# A Minibinder for a Wood Tiger Moth Protein

The target was the FP protein N-terminal domain-containing protein of the wood tiger moth, Arctia plantaginis, possibly represented here by a single domain. Its binding site spanned a helix, several strands and neighboring loops.

Target sequence: MEQRIQELEQEKLGKFLEIANVPTDTNEEAKNVVENLAATIKQPKDGIKITRRLHARKDLPAKILVELRDEVTQEKWLTEVKSLKPYVADVHPACKNIKYVVYVREAMTQLNKQLLWNAKQELKTKQNYKYVWFKKGYVKAKRDDNEKIYTIRSNEDIQALTTKKK

Starting sequence of the 63-residue minibinder: MSNKEFDEKIQKEAEEAFEKLKEAVKKGGPLPTQKEIDALKDKYGDFVFNPGSFPYELAKLAQ

Structure prediction before any mutation:
């Protein structure tokens, strides 16, 4: 029951992105950054529905939350960012000397953020898994190139993989 | 431990790592490389990017 509620909440985020590594002080500035990102990755601006800064603790930077038209548009933005790896300088004129990449990902529930972190610690750090990531609403793990991809839905799934010896 | 306690512990560890980098830059050291930032992102994930994340503080230093 609790796992199903989380899966439904994650499904609601299927057309949302979180953008990090770009400073913004206002929602208008964030909107300009997201529109510049669209141009940089060759995506039409009319796919952008809502842009706002997520709340952060006092005096701390906030991520940008973007609602896109649909899940197909979301997947396309993710694919293009991975390929083109836009810099912060490409999307924010005030940061013209900053050659760090813009981080873009699927929006995630807090429980999935915790699950991803747990999976990285238990599988990648402790069990030498090569790959642990989040895609299409689920945590994924792969021990090495050319090996099986596991879908992780809970901490119990992590534990099962740590006890599975070969 | 609770989800709140877990988040606070990991956030504190991430902030400490970032403060070391920030202090080095303030004293004239080089900006961290993309590889170093990617390693912290991989290790701490969302706890690096919200709140007190490296990108905002580094951008302010670069201005």
């Amino acid at each position: 029951m609790e796992q199903r509620i989380q899966e439904l909440e994650q499904e609601k985020l299927g057309k949302f992105l979180e953008i990090a590594n770009v400073p913004t002080d206002t929602n208008e500035e964030a909107k300009n950054v997201v529109e510049n990102l669209a141009a940089t990755i060759k995506q039409p601006k009319d796919g952008i529905k809502i842009t706002r800064r997520l709340h952060a603790r006092k005096d701390l930077p906030a991520k940008i939350l973007v609602e896109l038209r649909d899940e197909v548009t979301q997947e396309k933005w993710l694919t293009e960012v991975k390929s083109l790896k836009p810099y912060v300088a490409d999307v924010h004129p005030a940061c013209k000397n900053i050659k760090y990449v813009v981080y873009v990902r699927e929006a995630m529930t807090q429980l999935n953020k915790q699950l991803l972190w747990n999976a990285k610690q238990e599988l990648k750090t402790k069990q030498n898994y090569k790959y642990v990531w989040f895609k299409k609403g689920y945590v994924k793990a792969k021990r090495d190139d050319n090996e099986k991809i596991y879908t992780i839905r809970s901490n119990e799934d992590i534990q099962a993989l740590t006890t599975k010896k070969k | 431990m609770s989800n709140k306690e877990f988040d606070e512990k990991i956030q504190k560890e991430a902030e400490e790592a970032f403060e070391k980098l920030k202090e080095a830059v303030k004293k004239g050291g080089p900006l961290p490389t993309q590889k170093e930032i990617d390693a912290l992102k991989d290790k701490y994930g969302d706890f690096v990017f919200n709140p007190g994340s490296f990108p905002y503080e580094l951008a302010k230093l670069a201005q």

All structures and effects of sequence changes were inferred by computation, and none was measured. At each step, a script chose changes to the parent sequence, meaning the best design up to that point.

## Step 1: D7N, P32I and S53T

If these changes were made, binding would be expected to suffer severely. In the parent, D7 hydrogen-bonded to target Q110 and Q114, the P32 backbone bonded to target Y100, and S53 rested against target P61. The variant could not be placed reliably, so the cause remained unclear, and it was discarded.

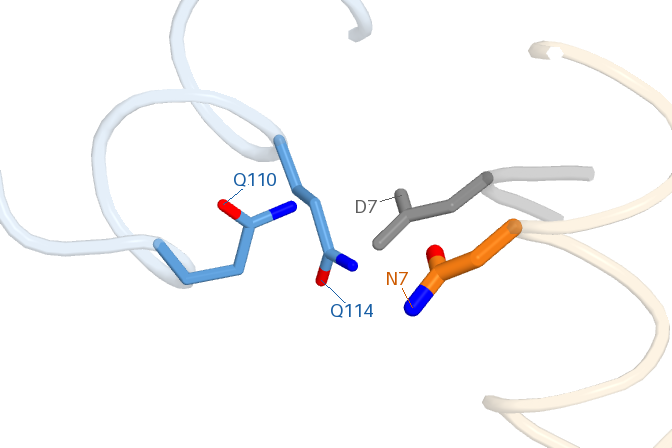
D7N is overlaid on the parent's pose, with the old side chain gray, the new one orange, and target Q110 and Q114 blue. Only one of the repeated predictions is pictured each time, with dashes for its possible hydrogen bonds; the description keeps to bonds found in a majority of the models.

## Step 2: D46A, F49L and L58F

Relative to the parent sequence, this variant was predicted to bind about equally well. A46 exchanged a salt bridge and packing with target R105 for a backbone hydrogen bond. Position 49 still only grazed target K63, and F58 lost the leucine's contact with target Y100. The salt bridge appeared dispensable, but the parent was kept.

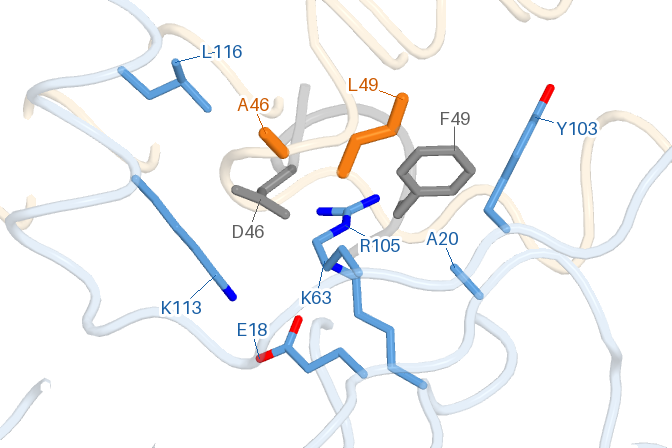
D46A and F49L are shown with target residues including K63, Y103 and R105.

## Step 3: K43Y and Y56N

This pair seemed to hurt predicted binding and was dropped. The K43 backbone had bonded to target W117, while Y56 lay against target P23 and P61. No dependable pose emerged for the variant, leaving no new contacts to explain the decline.

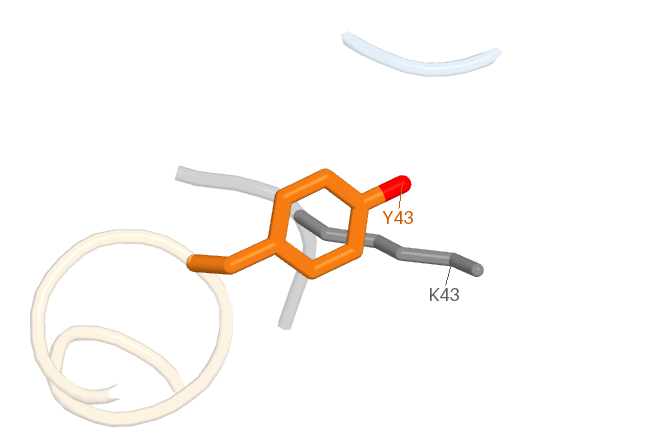
K43Y is overlaid on the parent's pose, with no target residue near enough to draw.

## Step 4: K41Y, D46P and N50S

The computed effect on binding was favorable. Whereas K41 had touched target Y103 alone, Y41 lay against target A20, Y103 and R105, suggesting that a broad ring suited this strand surface. P46 packed against target R105 without a salt bridge, and S50 left target K63 to skim P61. Binder Y44 also gained contact with target W117. All three changes were carried forward, their individual contributions unresolved.

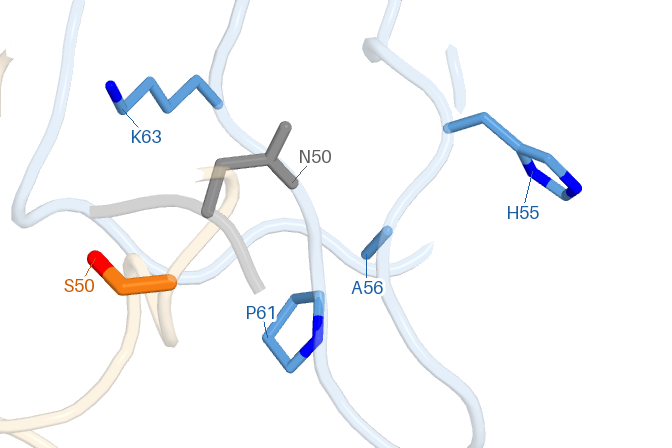
N50S is shown with target H55, A56, P61 and K63.

## Step 5: F49D and A59V

This variant was predicted to bind more tightly than the parent sequence, and replaced it. D49 only brushed target H55 and K63, but an acid may have suited that basic neighborhood better than a barely engaged phenylalanine. V59 kept the contact with target I98, offering a larger nonpolar surface. Binder S50 gained a hydrogen bond to the backbone of target R57.

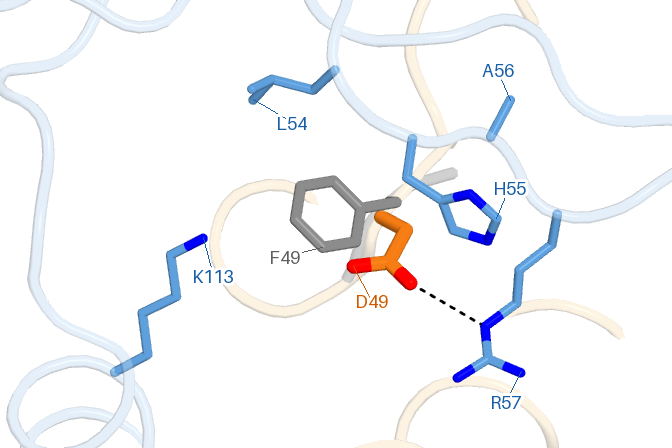
F49D appears beside target L54, H55, A56, R57 and K113.

## Step 6: E15D and P51S

With these changes, the modelled binder gripped about as well as before. Position 15 traded packing against target L60 for a salt bridge with target R57. S51 lost the proline's contact with target K63, and binder S50 lost its hydrogen bond. Gains and losses may have cancelled, and the parent stayed.

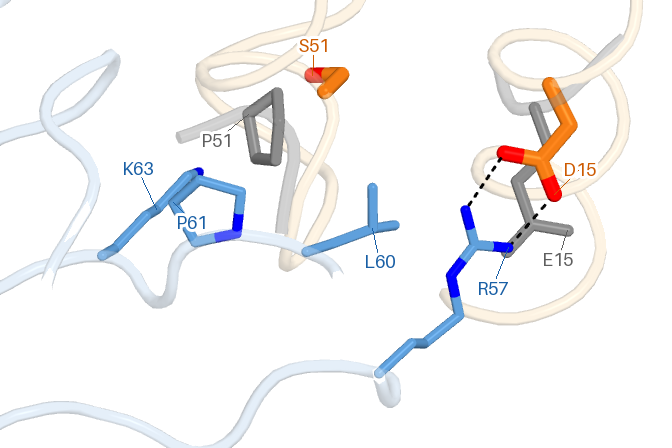
E15D and P51S are shown with target R57, L60, P61 and K63.

## Step 7: N3D and F47Q

Were this pair introduced, binding would be expected to weaken. D3 retained a hydrogen bond to target Q114. F47 had nestled among target K113, L116, W117 and K120, whereas Q47 reached only K113 and W117. Its new bond to the target K113 backbone probably compensated poorly for the lost nonpolar packing. Neither change was kept.

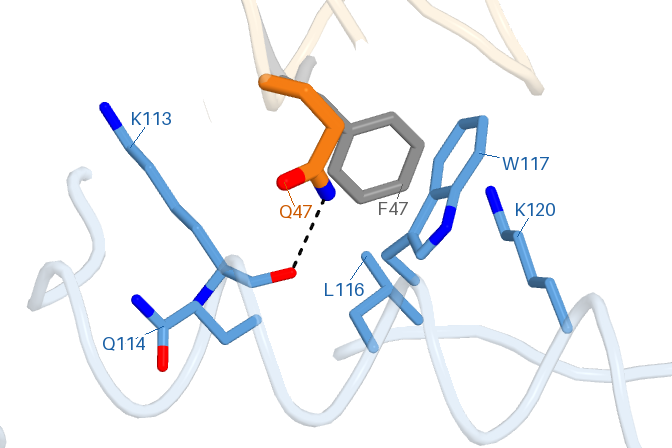
F47Q faces target K113, Q114, L116, W117 and K120.

## Step 8: P55A and Y56R

Compared with the parent sequence, predicted binding was essentially unchanged. A55 still touched target Y100 and replaced packing against target N21 with a backbone hydrogen bond. R56 kept target P23 but gave up C95 and I98. The tyrosine ring thus seemed replaceable, although the parent was retained.

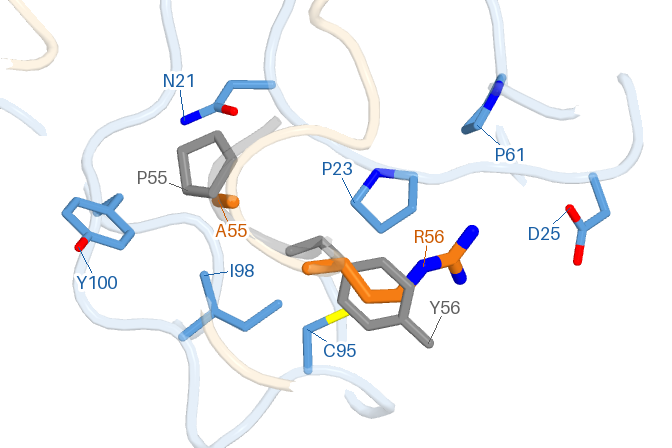
P55A and Y56R appear with target residues including N21, P23, I98 and Y100.

## Step 9: P46F and P51V

These changes appeared to harm modelled binding and were rejected. F46 reached target L116 as well as R105, but binder F47 lost its own contact with L116, perhaps through competition between the rings. V51 left target K63 and scarcely met N21. Removing both prolines may also have loosened the binder's backbone.

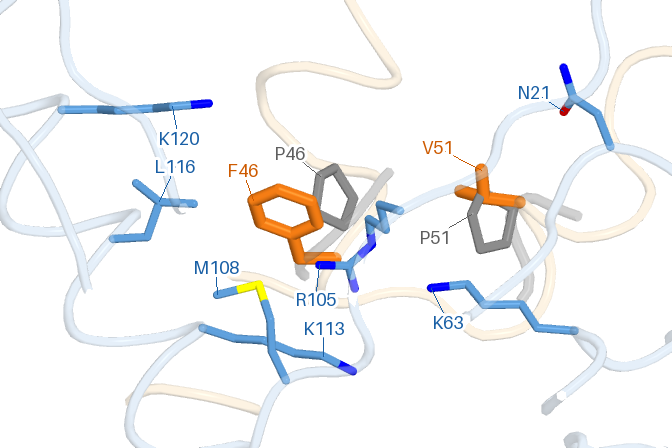
P46F and P51V are shown with target residues including N21, K63, R105 and L116.

## Step 10: D49K, P51V and Y56S

The predicted effect on binding was neutral, and the parent stayed. K49 remained peripheral, V51 lost packing against target K63, and S56 barely reached target P23 and I98. The contacts did not explain this tolerance. Acceptance of lysine at binder position 49 argued against a strict need for negative charge there.

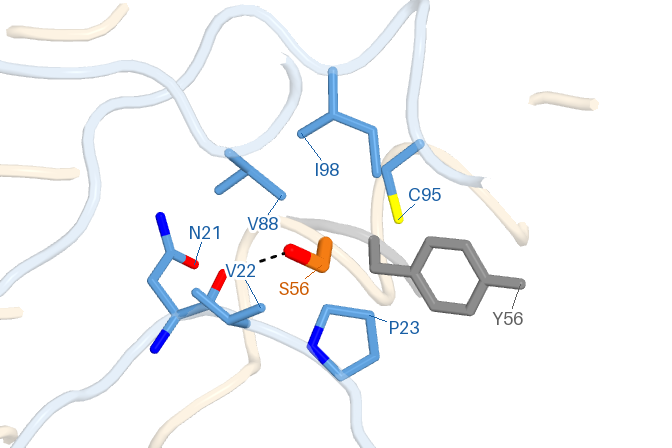
Y56S appears with target residues including P23, C95 and I98.

## Step 11: Q34W, P46Y and S50M

This variant was predicted to bind far less tightly than the parent sequence. W34 lost the glutamine's close packing and its hydrogen bonds to target Y103 and the V101 backbone. M50 lost the serine's bond to the target R57 backbone. Y46 added contacts with target E106, M108 and L116, but these apparently did not compensate, and the variant was discarded.

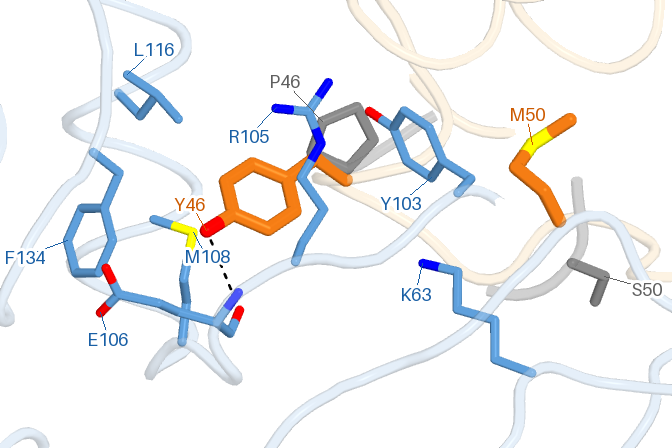
P46Y and S50M are shown with target residues including K63, R105, E106, M108 and L116.

## Step 12: L31V and I37M

With this pair, the computed grip stayed about the same. Position 31 remained at the fringe of target Y100, while M37 held Y100 but lost target Y103. Exchanging one nonpolar side chain for another seemed tolerable here, though neither change was adopted.

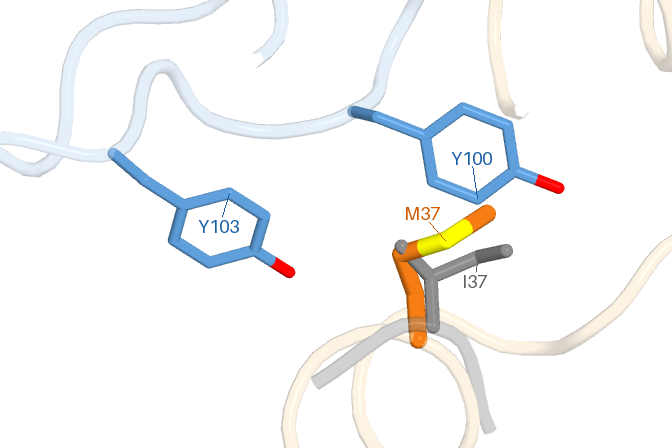
I37M lies beside target Y100 and Y103.

## Step 13: P32R, D38R and F47T

Making these changes would be expected to compromise binding severely. In the parent, the P32 backbone bonded to target Y100, D38 bonded to target Y103, and F47 lay against the target helix. The variant had no reliable pose and was dropped. Losing the ring and adding positive charge near a basic surface were both plausible causes.

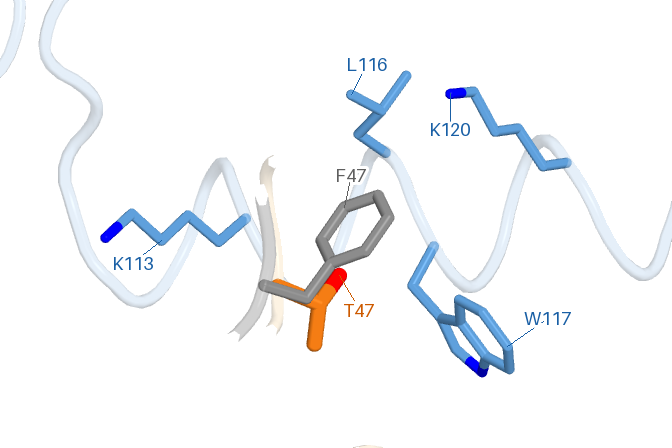
F47T is shown with target K113, L116, W117 and K120.

## Step 14: I10V and Y56R

Relative to the parent sequence, this pair was predicted to bind better, and both changes were kept. V10 preserved packing against target W117, while R56 again retained only target P23. Elsewhere, binder E15 gained a salt bridge with target K58, and binder D49 gained packing against target L54 and a backbone bond with K63. The benefit may therefore have been indirect, particularly as Y56R had brought no gain alongside P55A.

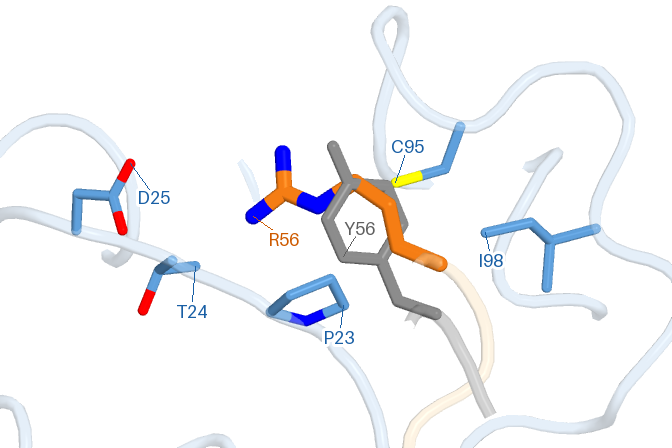
Y56R appears with target P23, T24, D25, C95 and I98.

## Step 15: F47Q and P55A

The pair seemed to impair predicted binding and was set aside. Q47 again lost target L116 and K120. Where P55 had packed against target N21, P23 and I98, alanine made only glancing contacts. Since P55A had been tolerated in step 8, albeit in another background, F47Q was the likelier cause.

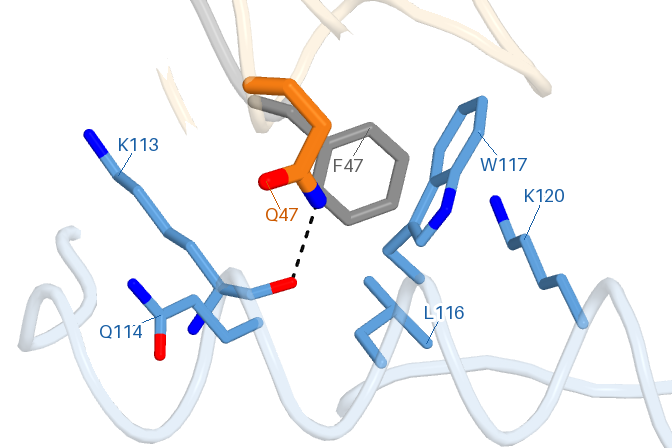
F47Q is drawn against target K113, Q114, L116, W117 and K120.

## Step 16: N3D, D7N and F47Q

The modelled effect on binding was detrimental, so the parent remained. D3 and N7 preserved hydrogen bonds to target Q114 and Q110, respectively. Q47 once more covered less of the target helix than phenylalanine had. Binder P46 picked up target L116, apparently without making good the loss.

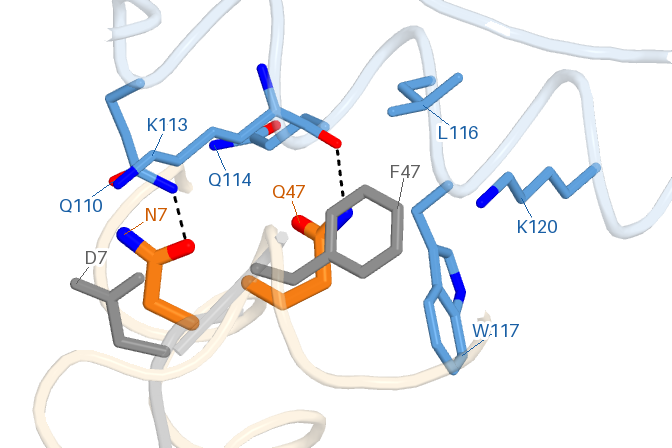
F47Q and D7N are shown with target residues including Q110, Q114, L116 and W117.

## Step 17: F47Q and F54I

This variant was predicted to bind much less tightly than the parent sequence and was rejected. Q47 retained only target W117. I54 gave up the phenylalanine's packing against target L60 and P61, and binder E15 also lost L60. Weakening the hold on the target's helix and loop together may have explained the size of the decline.

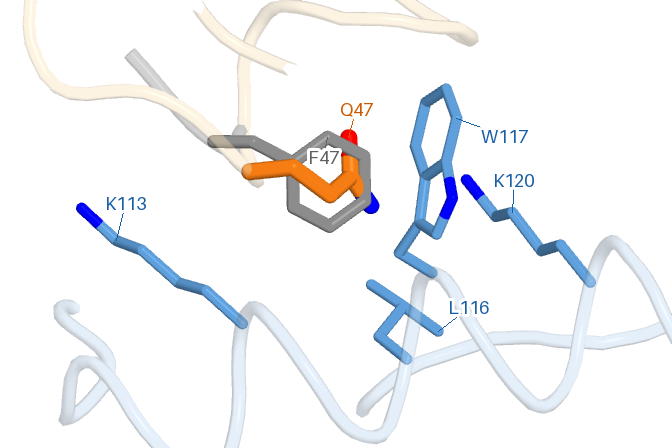
F47Q appears beside target K113, L116, W117 and K120.

## Step 18: T33F, S50W and F54Y

With these changes, the binder was predicted to grip better, and all were carried forward. F33, like threonine, hardly touched target Y100. W50 abandoned the serine's contacts with target H55, R57 and L60, instead packing against target N21 and Y103 and hydrogen-bonding to N21. Tryptophan offered both a broad face and a hydrogen bond donor for this mixed surface.

Y54 lost target L60 and P61, as I54 had. Here, however, binder P51 took up target L60 and binder D49 engaged target R57, which may have compensated.

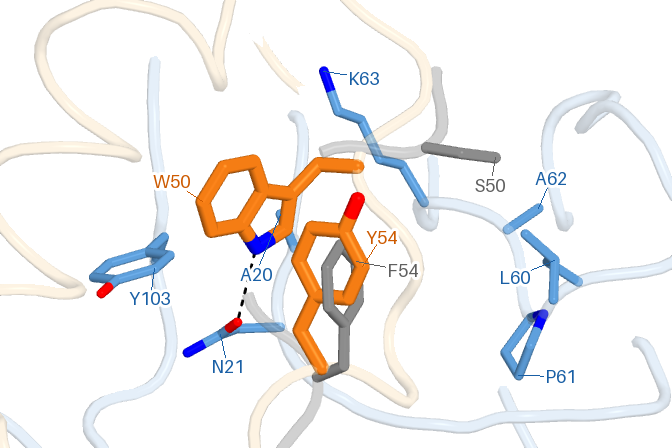
S50W and F54Y are shown with target residues including N21, L60, P61 and Y103.

## Step 19: G45K, P55L and L58E

If these changes were made, binding would be expected to fall sharply. Position 45 moved its backbone bond from target K63 to R105, and the lysine met target Y103. L55 lost target N21, while E58 added a hydrogen bond to target Y100. The pose shifted, and binder Q34 and I37 both lost their packing against Y100. A long side chain in place of glycine may have contributed to the displacement. The parent was kept.

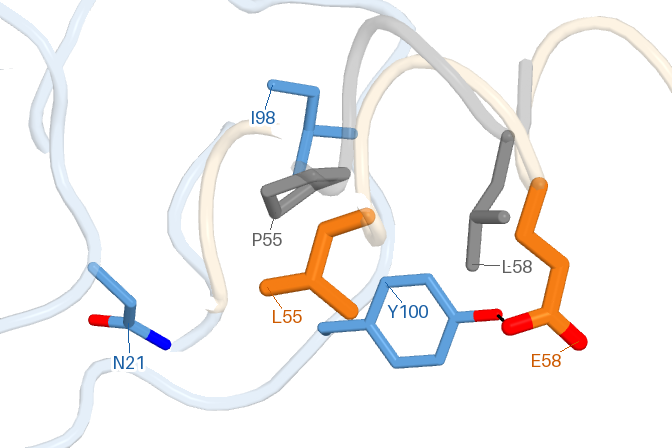
P55L and L58E appear with target N21, I98 and Y100.

## The resulting design

The best design came from step 18 and was predicted to bind far better than the start, with a confidently modelled interface. Relative to the starting sequence, it carried I10V, T33F, K41Y, D46P, F49D, N50W, F54Y, Y56R and A59V.

Final sequence: MSNKEFDEKVQKEAEEAFEKLKEAVKKGGPLPFQKEIDALYDKYGPFVDWPGSYPRELVKLAQ

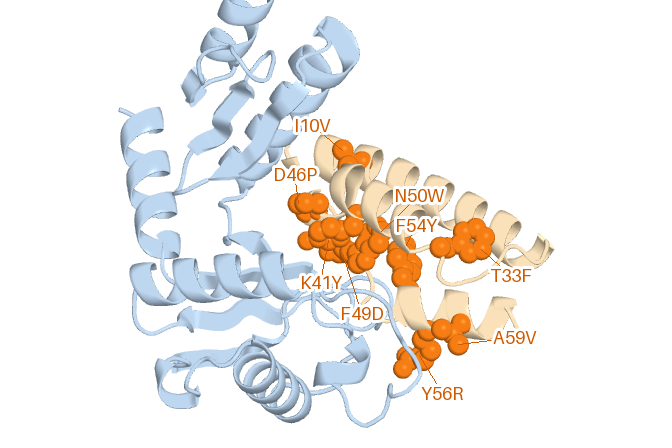
The final complex shows the target in pale blue, the binder in pale orange, and side chains that differ from the start as orange spheres.

## What the target asked of a binder

At the target helix, the predictions favored nonpolar cover around W117, supplied by binder F6, V10, Y44 and F47. Phenylalanine at 47 had the strongest support, since every variant lacking it fared worse. Polar binder residues N3, D7 and D42 bonded to target Q114, Q110 and K120 around this patch.

Across the strands and adjoining loops, the favored binder placed aromatic Y41 and W50 against target Y103, with D38 as a hydrogen-bonding partner, and compact P46 against target R105. Binder Q34 and the nonpolar I37, P55, L58 and V59 surrounded target Y100. Binder positions 49 and 56 accepted quite different side chains.

The predictions argued against polar replacements at binder position 47, and against combinations that put large rings at 34 or 46, arginines at 32 and 38, or charges at 45 and 58. Because every step altered several residues together, these individual preferences remained inferences.